Nanobody design against an archaeal DUF4258 domain-containing protein

The site on this archaeal DUF4258 domain-containing protein mixes hydrophobic and charged side chains across a helix, strands and loops. A binder has to cover leucine, valine and tyrosine surfaces while offering polar partners to nearby glutamates and a lysine, which are costly to strip of water. All structures and binding effects here are computed, and only experiments could confirm them.

Target: MGIYSTKPIQRVSPQEFQDLIKGKNVVISPHAIWHLSNQQRKVFNVEELISMVKRETPRKVYLQENERYAAYYRKSDGYRKLIIEIKDNKTIVVTFVDMSEIPKLNL

Starting nanobody: QVQLVESGGGLAQAGGSLRLSCAASGRTSSLVAMAWFRQPPGKEREFVAAGRVITGKTYYADSVKGRFTISRDNAKNTVYLQMNSLKPEDTAVYYCAAGVAPSRRYESDANYWGQGTQVTVSS

A model of the two together, with the target as the first chain:
């Protein structure tokens, strides 16, 4: 699948998604960190990102056409969207971005 | 929340055919994929085939490509495995699996499992 296949195509139950990734190793792609500013890098904590994936149930989850997930986790001020791939029995965080609200999708 | 019930197993001769069915019931609306796994005697359970619920995309283990066909009846929430050109090596308990991963080969990708149906292929 190509990069243009990031279109969300199906709503996924957040609880079933959490059950799916429970017990898999969480890996943060170097690409996910590559785009952080120097200021963001100073306050960024990979262990906190890993803990979010392992312990929190996202508010919304969508499967994309490229078979990756867009999972939206609640933050104190807004949301963190993670692009997650399940591959080789691992949970791979491909990238993330913070935003004020979850996009409204008609799925 | 989801129950899976397999049927259609039995005894076949080498070269013959069987068709397995897996009916899903309960809260099936969020299922992404349904799949077949099998456990040959004395071996670990292994992936056979999977089908995506919405897109219809299919995946097969190399050992069954060209012989087995997975299909789905969305109205009945039922997935089928048409098994042609059967070999003694296909002898196994066949399990239906389902969940929110587009599962291709790992048991840990399934949220739900059926009880299994025996397929025995004699030479």
């Amino acid at each position: 699948m190509g990069i243009y296949s990031t279109k969300p195509i199906q709503r996924v139950s957040p609880q079933e998604f959490q059950d799916l990734i429970k017990g898999k190793n969480v890996v943060i792609s170097p690409h996910a960190i590559w785009h952080l500013s120097n200021q963001q890098r100073k306050v960024f904590n990979v262990e906190e990102l890993i803990s979010m994936v392992k312990r929190e149930t996202p508010r919304k989850v969508y499967l994309q056409e490229n078979e990756r997930y867009a999972a939206y986790y609640r933050k104190s001020d807004g949301y963190r969207k993670l692009i997650i791939e399940i591959k080789d029995n691992k949970t791979i965080v491909v990238t993330f971005v913070d935003m004020s609200e979850i996009p409204k999708l008609n799925l | 929340q989801v129950q899976l019930v397999e049927s259609g197993g039995g005894l076949a001769q080498a070269g013959g055919s069987l068709r397995l069915s897996c009916a899903a019931s309960g809260r099936t609306s969020s299922l992404v994929a349904m799949a077949w796994f099998r456990q040959p005697p004395g071996k670990e359970r292994e992936f056979v085939a999977a089908g995506r619920v919405i897109t219809g995309k299919t995946y097969y283990a190399d050992s069954v490509k060209g012989r087995f066909t997975i299909s789905r009846d969305n109205a009945k929430n039922t997935v089928y495995l048409q098994m042609n050109s059967l070999k003694p090596e296909d002898t196994a308990v066949y399990y239906c699996a389902a969940g929110v991963a587009p599962s291709r080969r790992y048991e840990s990708d399934a949220n739900y499992w059926g009880q299994g149906t025996q397929v025995t292929v004699s030479s």

Numbering runs sequentially along each chain, with no antibody scheme. In the starting design, the first lead, nanobody CDR1 meets target Gln10, Glu16 and Leu63, while CDR2 meets target Gln10 and Glu67. CDR3 covers target Val12, Glu16, Leu20 and Tyr69 and reaches Lys24, Asp88 and Asn89. Each nanobody mutant is made from the current lead and compared with it.

The first mutant changes serine 30 to glycine, alanine 101 to histidine and proline 102 to lysine. Predicted affinity falls sharply. In the lead, Ser30 hydrogen-bonds to target Glu16, Ala101 rests on target Leu20, and Pro102 lies against target Glu67 and Tyr69. Larger polar residues may fit poorly there, but the mutant has no reliable pose to check.

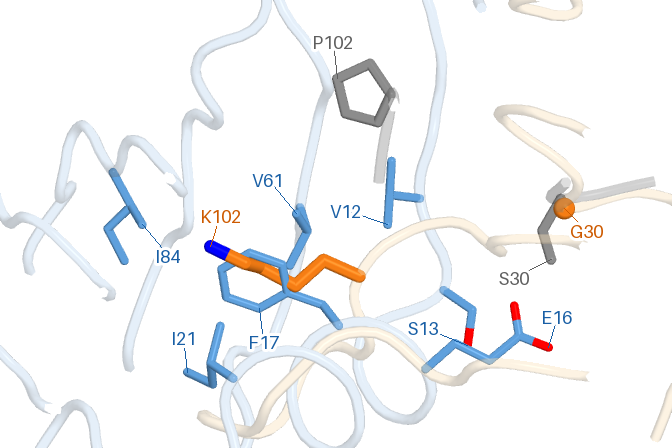
Proline 102 to lysine and serine 30 to glycine are overlaid near target Val12, Glu16 and Phe17, with old side chains gray, new ones orange and target residues blue. In every panel, a dashed line is a polar contact in that particular model; the description keeps to bonds found in a majority of the models.

With serine 30 to asparagine and tyrosine 59 to arginine, computed binding goes far down. The original hydroxyls hydrogen-bond to target Glu16 and Glu67, respectively. Arginine could in principle pair with glutamate, yet no dependable complex emerges.

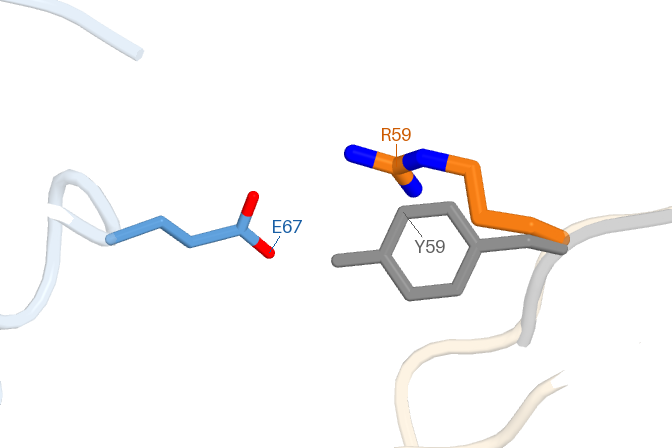
Tyrosine 59 to arginine is overlaid beside target Glu67.

Combining serine 29 to arginine, valine 32 to phenylalanine and serine 108 to methionine is computed to be very unfavorable. Ser29 only grazes target Gln10, whereas Val32 sits against target Leu63 and Ser108 hydrogen-bonds to target Lys24 and Asn89. Crowding and a lost hydroxyl are plausible causes, though the new geometry is uncertain.

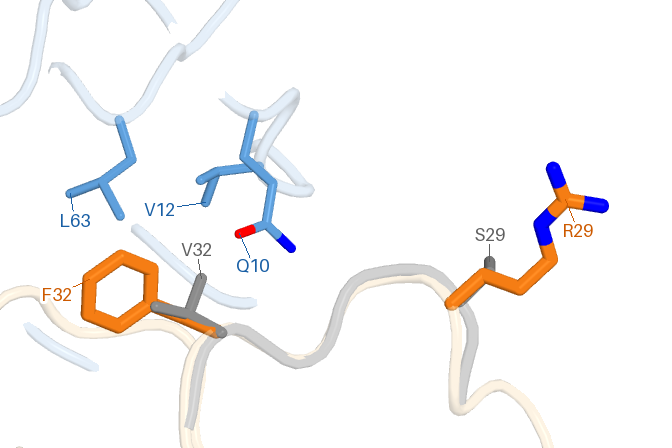
Valine 32 to phenylalanine and serine 29 to arginine are superimposed near target Gln10, Val12 and Leu63.

Serine 29 to glycine with serine 30 to tyrosine comes out far behind in the prediction. A bulky ring may be unable to reproduce the hydrogen bond from Ser30 to target Glu16, and glycine may loosen CDR1. The mutant cannot be placed with confidence.

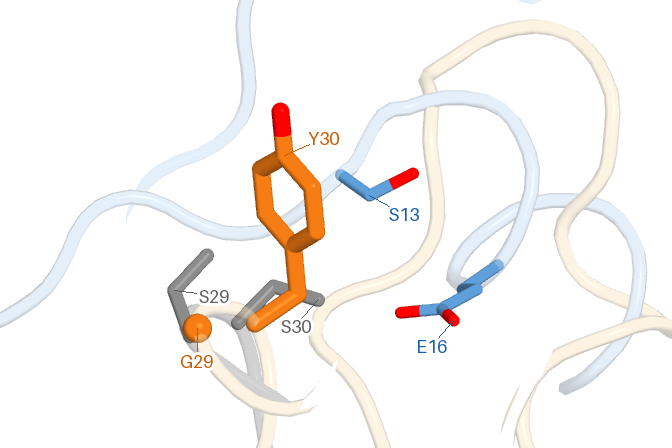
Serine 30 to tyrosine and serine 29 to glycine are overlaid near target Ser13 and Glu16.

Changing lysine 57 to phenylalanine and aspartate 109 to glutamine is expected to reduce affinity greatly. Lys57 only brushes target Glu67 at this stage, while Asp109 forms a salt bridge with target Lys24. Both mutations remove a complementary charge, which may explain why no clear binding mode appears.

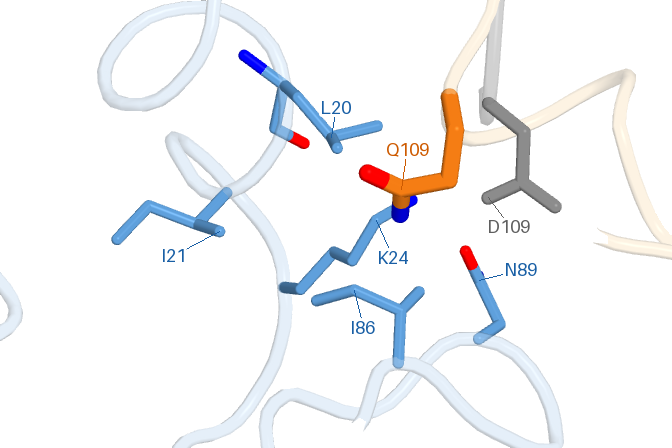
Aspartate 109 to glutamine is superimposed near target Leu20, Lys24 and Asn89.

For serine 29 to phenylalanine plus asparagine 111 to glycine, predicted affinity falls steeply. Asn111 hydrogen-bonds to the backbone of target Glu16, and glycine has no side chain to offer. With the pose unresolved, the added bulk near target Gln10 could also be responsible.

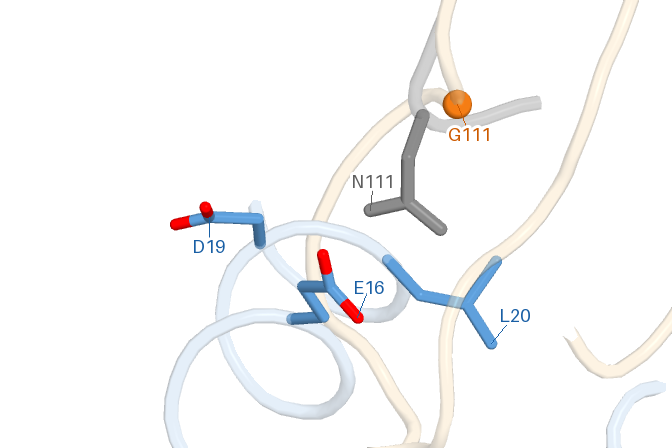
Asparagine 111 to glycine is overlaid beside target Glu16, Asp19 and Leu20.

Arginine 52 to lysine with tyrosine 106 to leucine is computed to be strongly unfavorable. In the lead, Arg52 forms a salt bridge with target Glu67 and Tyr106 leans on target Asp88. The mutant keeps the positive charge but yields no trustworthy pose, so conserving charge is not enough here.

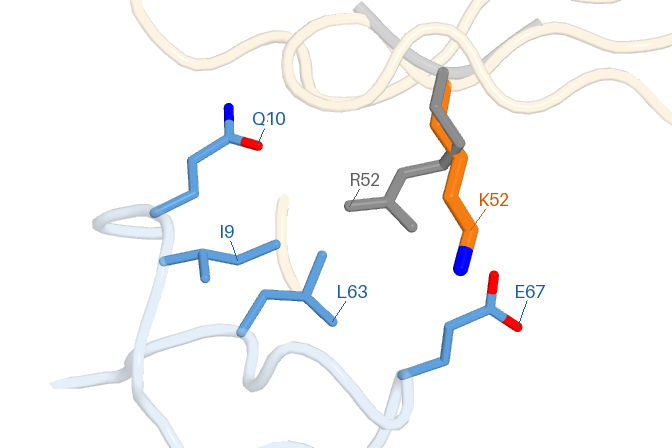
Arginine 52 to lysine is superimposed near target Gln10, Leu63 and Glu67.

The next mutant carries arginine 52 to glutamine, tyrosine 106 to serine and serine 108 to aspartate. Predicted affinity rises, and it becomes the current lead. Gln52 holds target Glu67 through a hydrogen bond in place of the salt bridge, and Ser106 lets go of target Asp88. Asp108 trades the serine's bonds to target Lys24 and Asn89 for a backbone hydrogen bond with Lys24, while nanobody Asp109 settles against target Leu20. No single mutation can be credited.

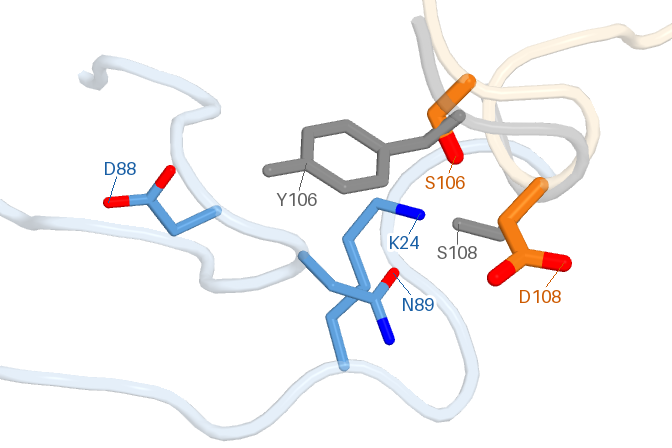
Serine 108 to aspartate and tyrosine 106 to serine appear with target Lys24, Asp88 and Asn89.

With lysine 57 to histidine, aspartate 109 to tyrosine and asparagine 111 to histidine, computed binding goes down sharply. In the current lead, Lys57 and Asp109 form salt bridges with target Glu67 and Lys24, and Asn111 bonds to the backbone of target Glu16. Losing those charge pairs probably hurts, although the new contacts cannot be assigned.

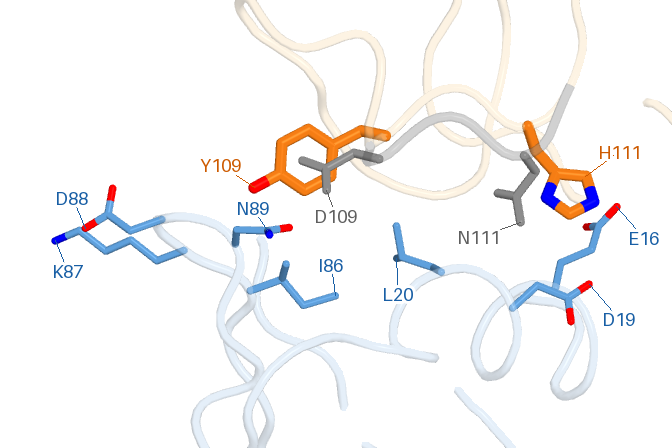
Aspartate 109 to tyrosine and asparagine 111 to histidine appear with target Glu16, Leu20 and Asn89.

Isoleucine 54 to asparagine with serine 106 to tyrosine comes out far behind in the prediction. Ile54 lies against target Gln10, but the mutant docks differently, and neither Asn54 nor Tyr106 keeps a stable contact. The hydrophobic side chain at 54 may help seat CDR2.

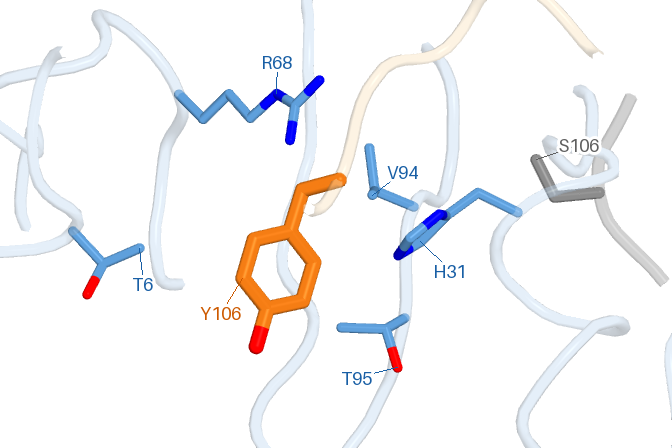
Serine 106 to tyrosine appears near target His31, Arg68 and Val94, with the lead overlaid on the mutant's pose.

Changing serine 30 to aspartate and leucine 31 to glutamine is expected to reduce affinity severely. Ser30 hydrogen-bonds to target Glu16, and Leu31 has a backbone hydrogen bond with target Gln10. Aspartate may repel the glutamate, though there is no credible pose to confirm it.

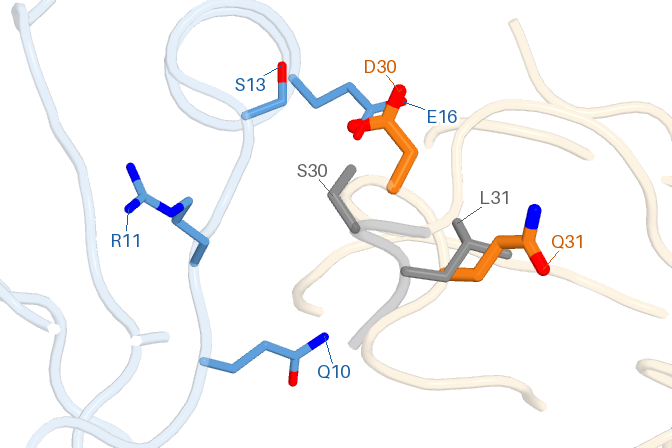
Serine 30 to aspartate and leucine 31 to glutamine are overlaid near target Gln10 and Glu16.

Arginine 104 to isoleucine with aspartate 108 to serine comes out ahead in the prediction and becomes the current lead. Restored Ser108 regains its hydrogen bonds to target Lys24 and Asn89, while nanobody Asp109 leaves target Leu20. Those bonds are a plausible source of the gain. Neither residue at 104 contacts the target consistently, but an indirect contribution remains possible.

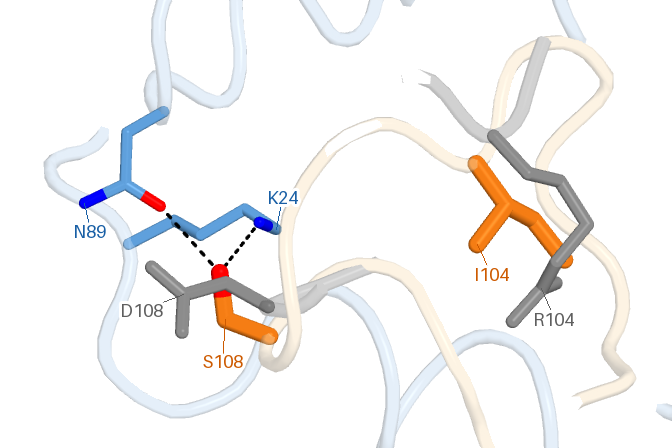
Aspartate 108 to serine and arginine 104 to isoleucine appear with target Lys24 and Asn89.

For aspartate 109 to valine, asparagine 111 to histidine and tyrosine 112 to aspartate, predicted affinity falls a long way. Val109 touches target Leu20 but gives up the salt bridge to Lys24, and nanobody Ser108 loses its hydrogen bonds. Asp112 puts a negative charge beside target Glu16, where tyrosine offers packing and a hydrogen bond. New bonds from His111 to target Glu16 and Asp19 apparently cannot compensate.

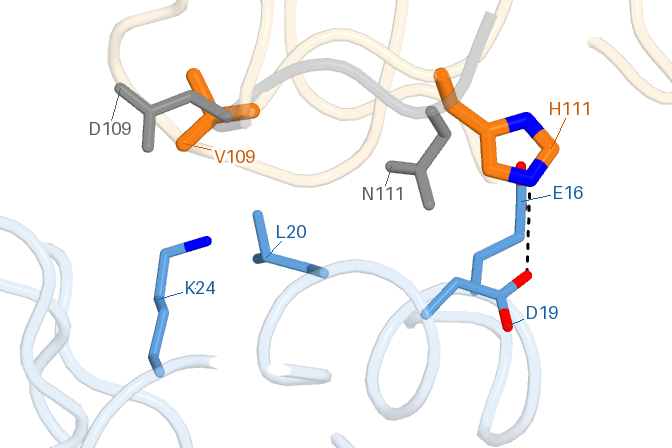
Asparagine 111 to histidine and aspartate 109 to valine appear with target Glu16, Asp19, Leu20 and Lys24.

Serine 29 to aspartate, serine 106 to tyrosine and glutamate 107 to proline together leave computed binding about level, so the lead stays. Position 29 still only skims target Gln10, and 107 remains unengaged. Tyr106 gains contact with target Asp88 and Asn89 for no net benefit, suggesting that this patch is optional.

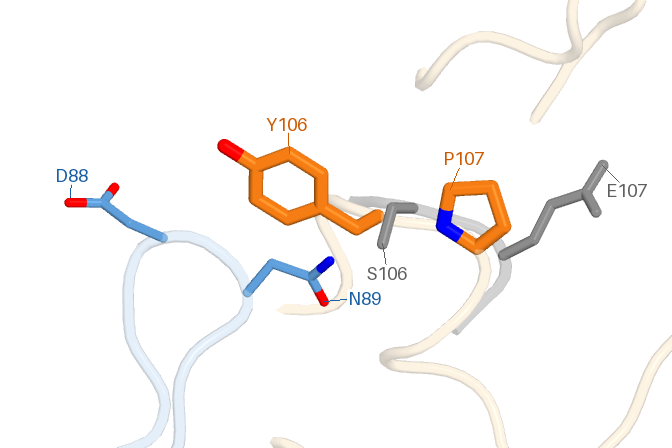
Serine 106 to tyrosine and glutamate 107 to proline appear with target Asp88 and Asn89.

With arginine 27 to lysine and aspartate 109 to asparagine, predicted affinity is essentially unchanged, and neither is kept. Position 27 has no lasting contact either way. Asn109 replaces the salt bridge to target Lys24 with a hydrogen bond and rests on target Leu20, so a neutral polar partner seems adequate. Nanobody Ser108 shifts to a backbone bond with that lysine, and Pro102 slips off target Leu63.

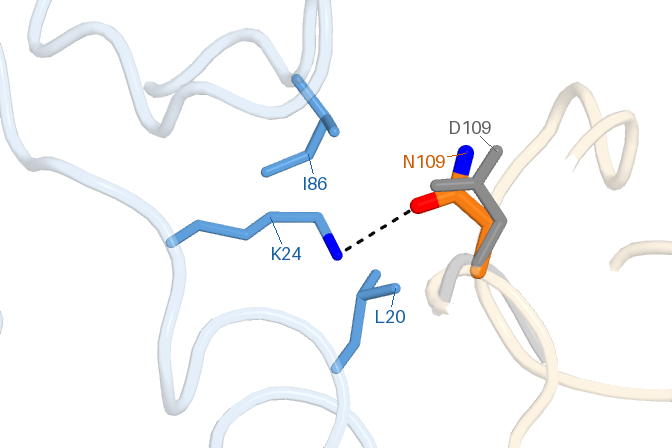
Aspartate 109 to asparagine appears with target Leu20, Lys24 and Ile86.

Combining arginine 27 to threonine, serine 30 to threonine and valine 100 to arginine is computed to be highly unfavorable. Val100 nestles among target Val12, Glu16 and Leu20, with a backbone hydrogen bond to target Tyr69. Arginine is probably too long and polar for that space, and threonine may disturb the bond from position 30 to target Glu16. The mutant's placement is uncertain.

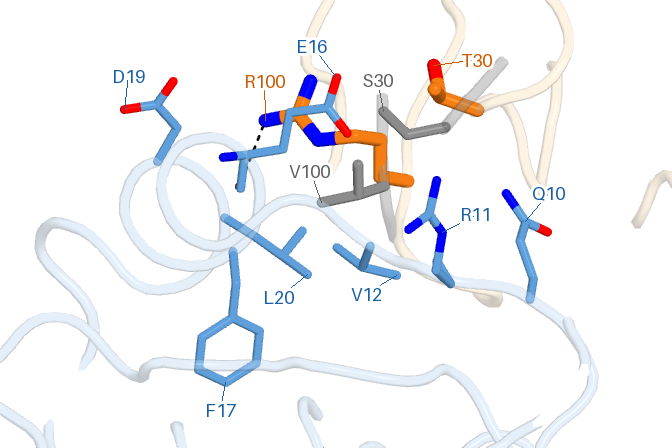
Valine 100 to arginine and serine 30 to threonine are overlaid near target Val12, Glu16 and Leu20.

Leucine 31 to isoleucine with tyrosine 112 to histidine comes out about even in the prediction and is not carried forward. Ile31 preserves the backbone bond to target Gln10, and His112 still hydrogen-bonds to target Glu16, without the tyrosine's packing. Added contacts with target Ile9, Gln10 and Ser13 may offset the lost bond between nanobody Tyr59 and target Glu67.

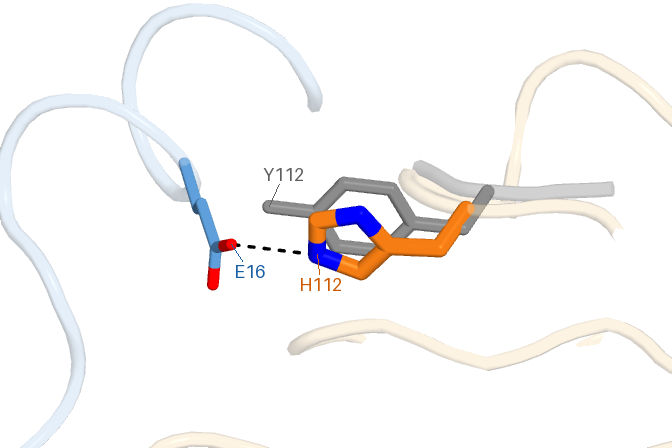
Tyrosine 112 to histidine appears beside target Glu16.

With glutamine 52 to histidine and serine 108 to leucine, computed binding goes down steeply. His52 only grazes target Leu63 and Glu67, and the hydrogen bonds from nanobody Gln52 and Tyr59 to that glutamate disappear. Leu108 manages just a backbone bond to target Lys24, leaving Asn89 behind. These polar losses seem to outweigh new contacts with target Ile9 and Gln10.

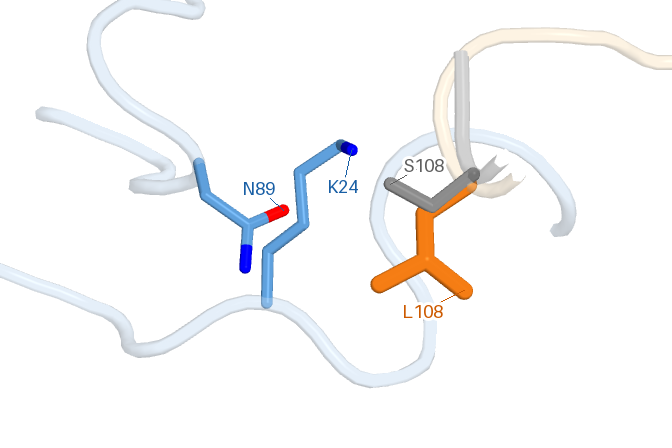
Serine 108 to leucine appears with target Lys24 and Asn89.

The best design overall carries arginine 52 to glutamine, arginine 104 to isoleucine and tyrosine 106 to serine. It comes out far ahead of the start in the prediction, with a confidently modelled interface.

Final nanobody: QVQLVESGGGLAQAGGSLRLSCAASGRTSSLVAMAWFRQPPGKEREFVAAGQVITGKTYYADSVKGRFTISRDNAKNTVYLQMNSLKPEDTAVYYCAAGVAPSIRSESDANYWGQGTQVTVSS

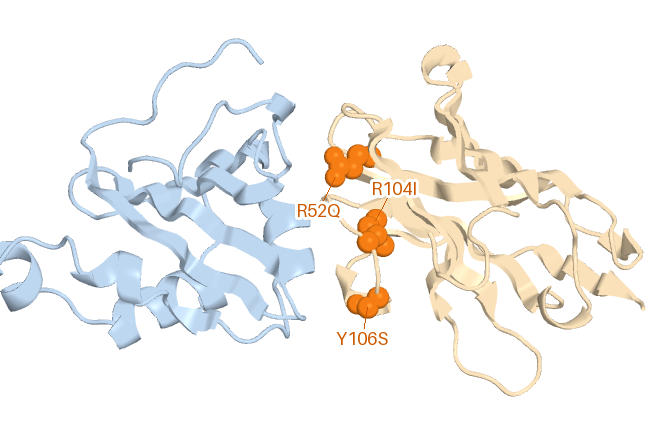
The final complex shows the target in pale blue and the nanobody in pale orange, with side chains that differ from the start as orange spheres.

Against this target, the predictions favor compact nonpolar side chains flanked by polar partners. Nanobody Val32, Val100, Ala101 and Pro102 cover target Val12, Leu20, Leu63 and Tyr69, while nanobody Ile54 lies on target Gln10. Target Glu16 is served by nanobody Ser30, Asn111 and a hydrogen-bonding ring, tyrosine or histidine, at 112. Target Glu67 is served by nanobody Gln52, Lys57 and Tyr59. Around target Lys24 and Asn89, the preference is for serine at nanobody position 108 and aspartate or asparagine at 109.

The predictions disfavor bulky or charged replacements in the nonpolar center, acidic residues facing target Glu16, and hydrophobic replacements for the partners of target Lys24. Nanobody positions 27, 29, 104, 106 and 107 tolerate at least some change, whereas every mutant altering Ser30 or Asn111 is computed to be much worse. Because mutations always come in combination, each of these preferences remains an inference.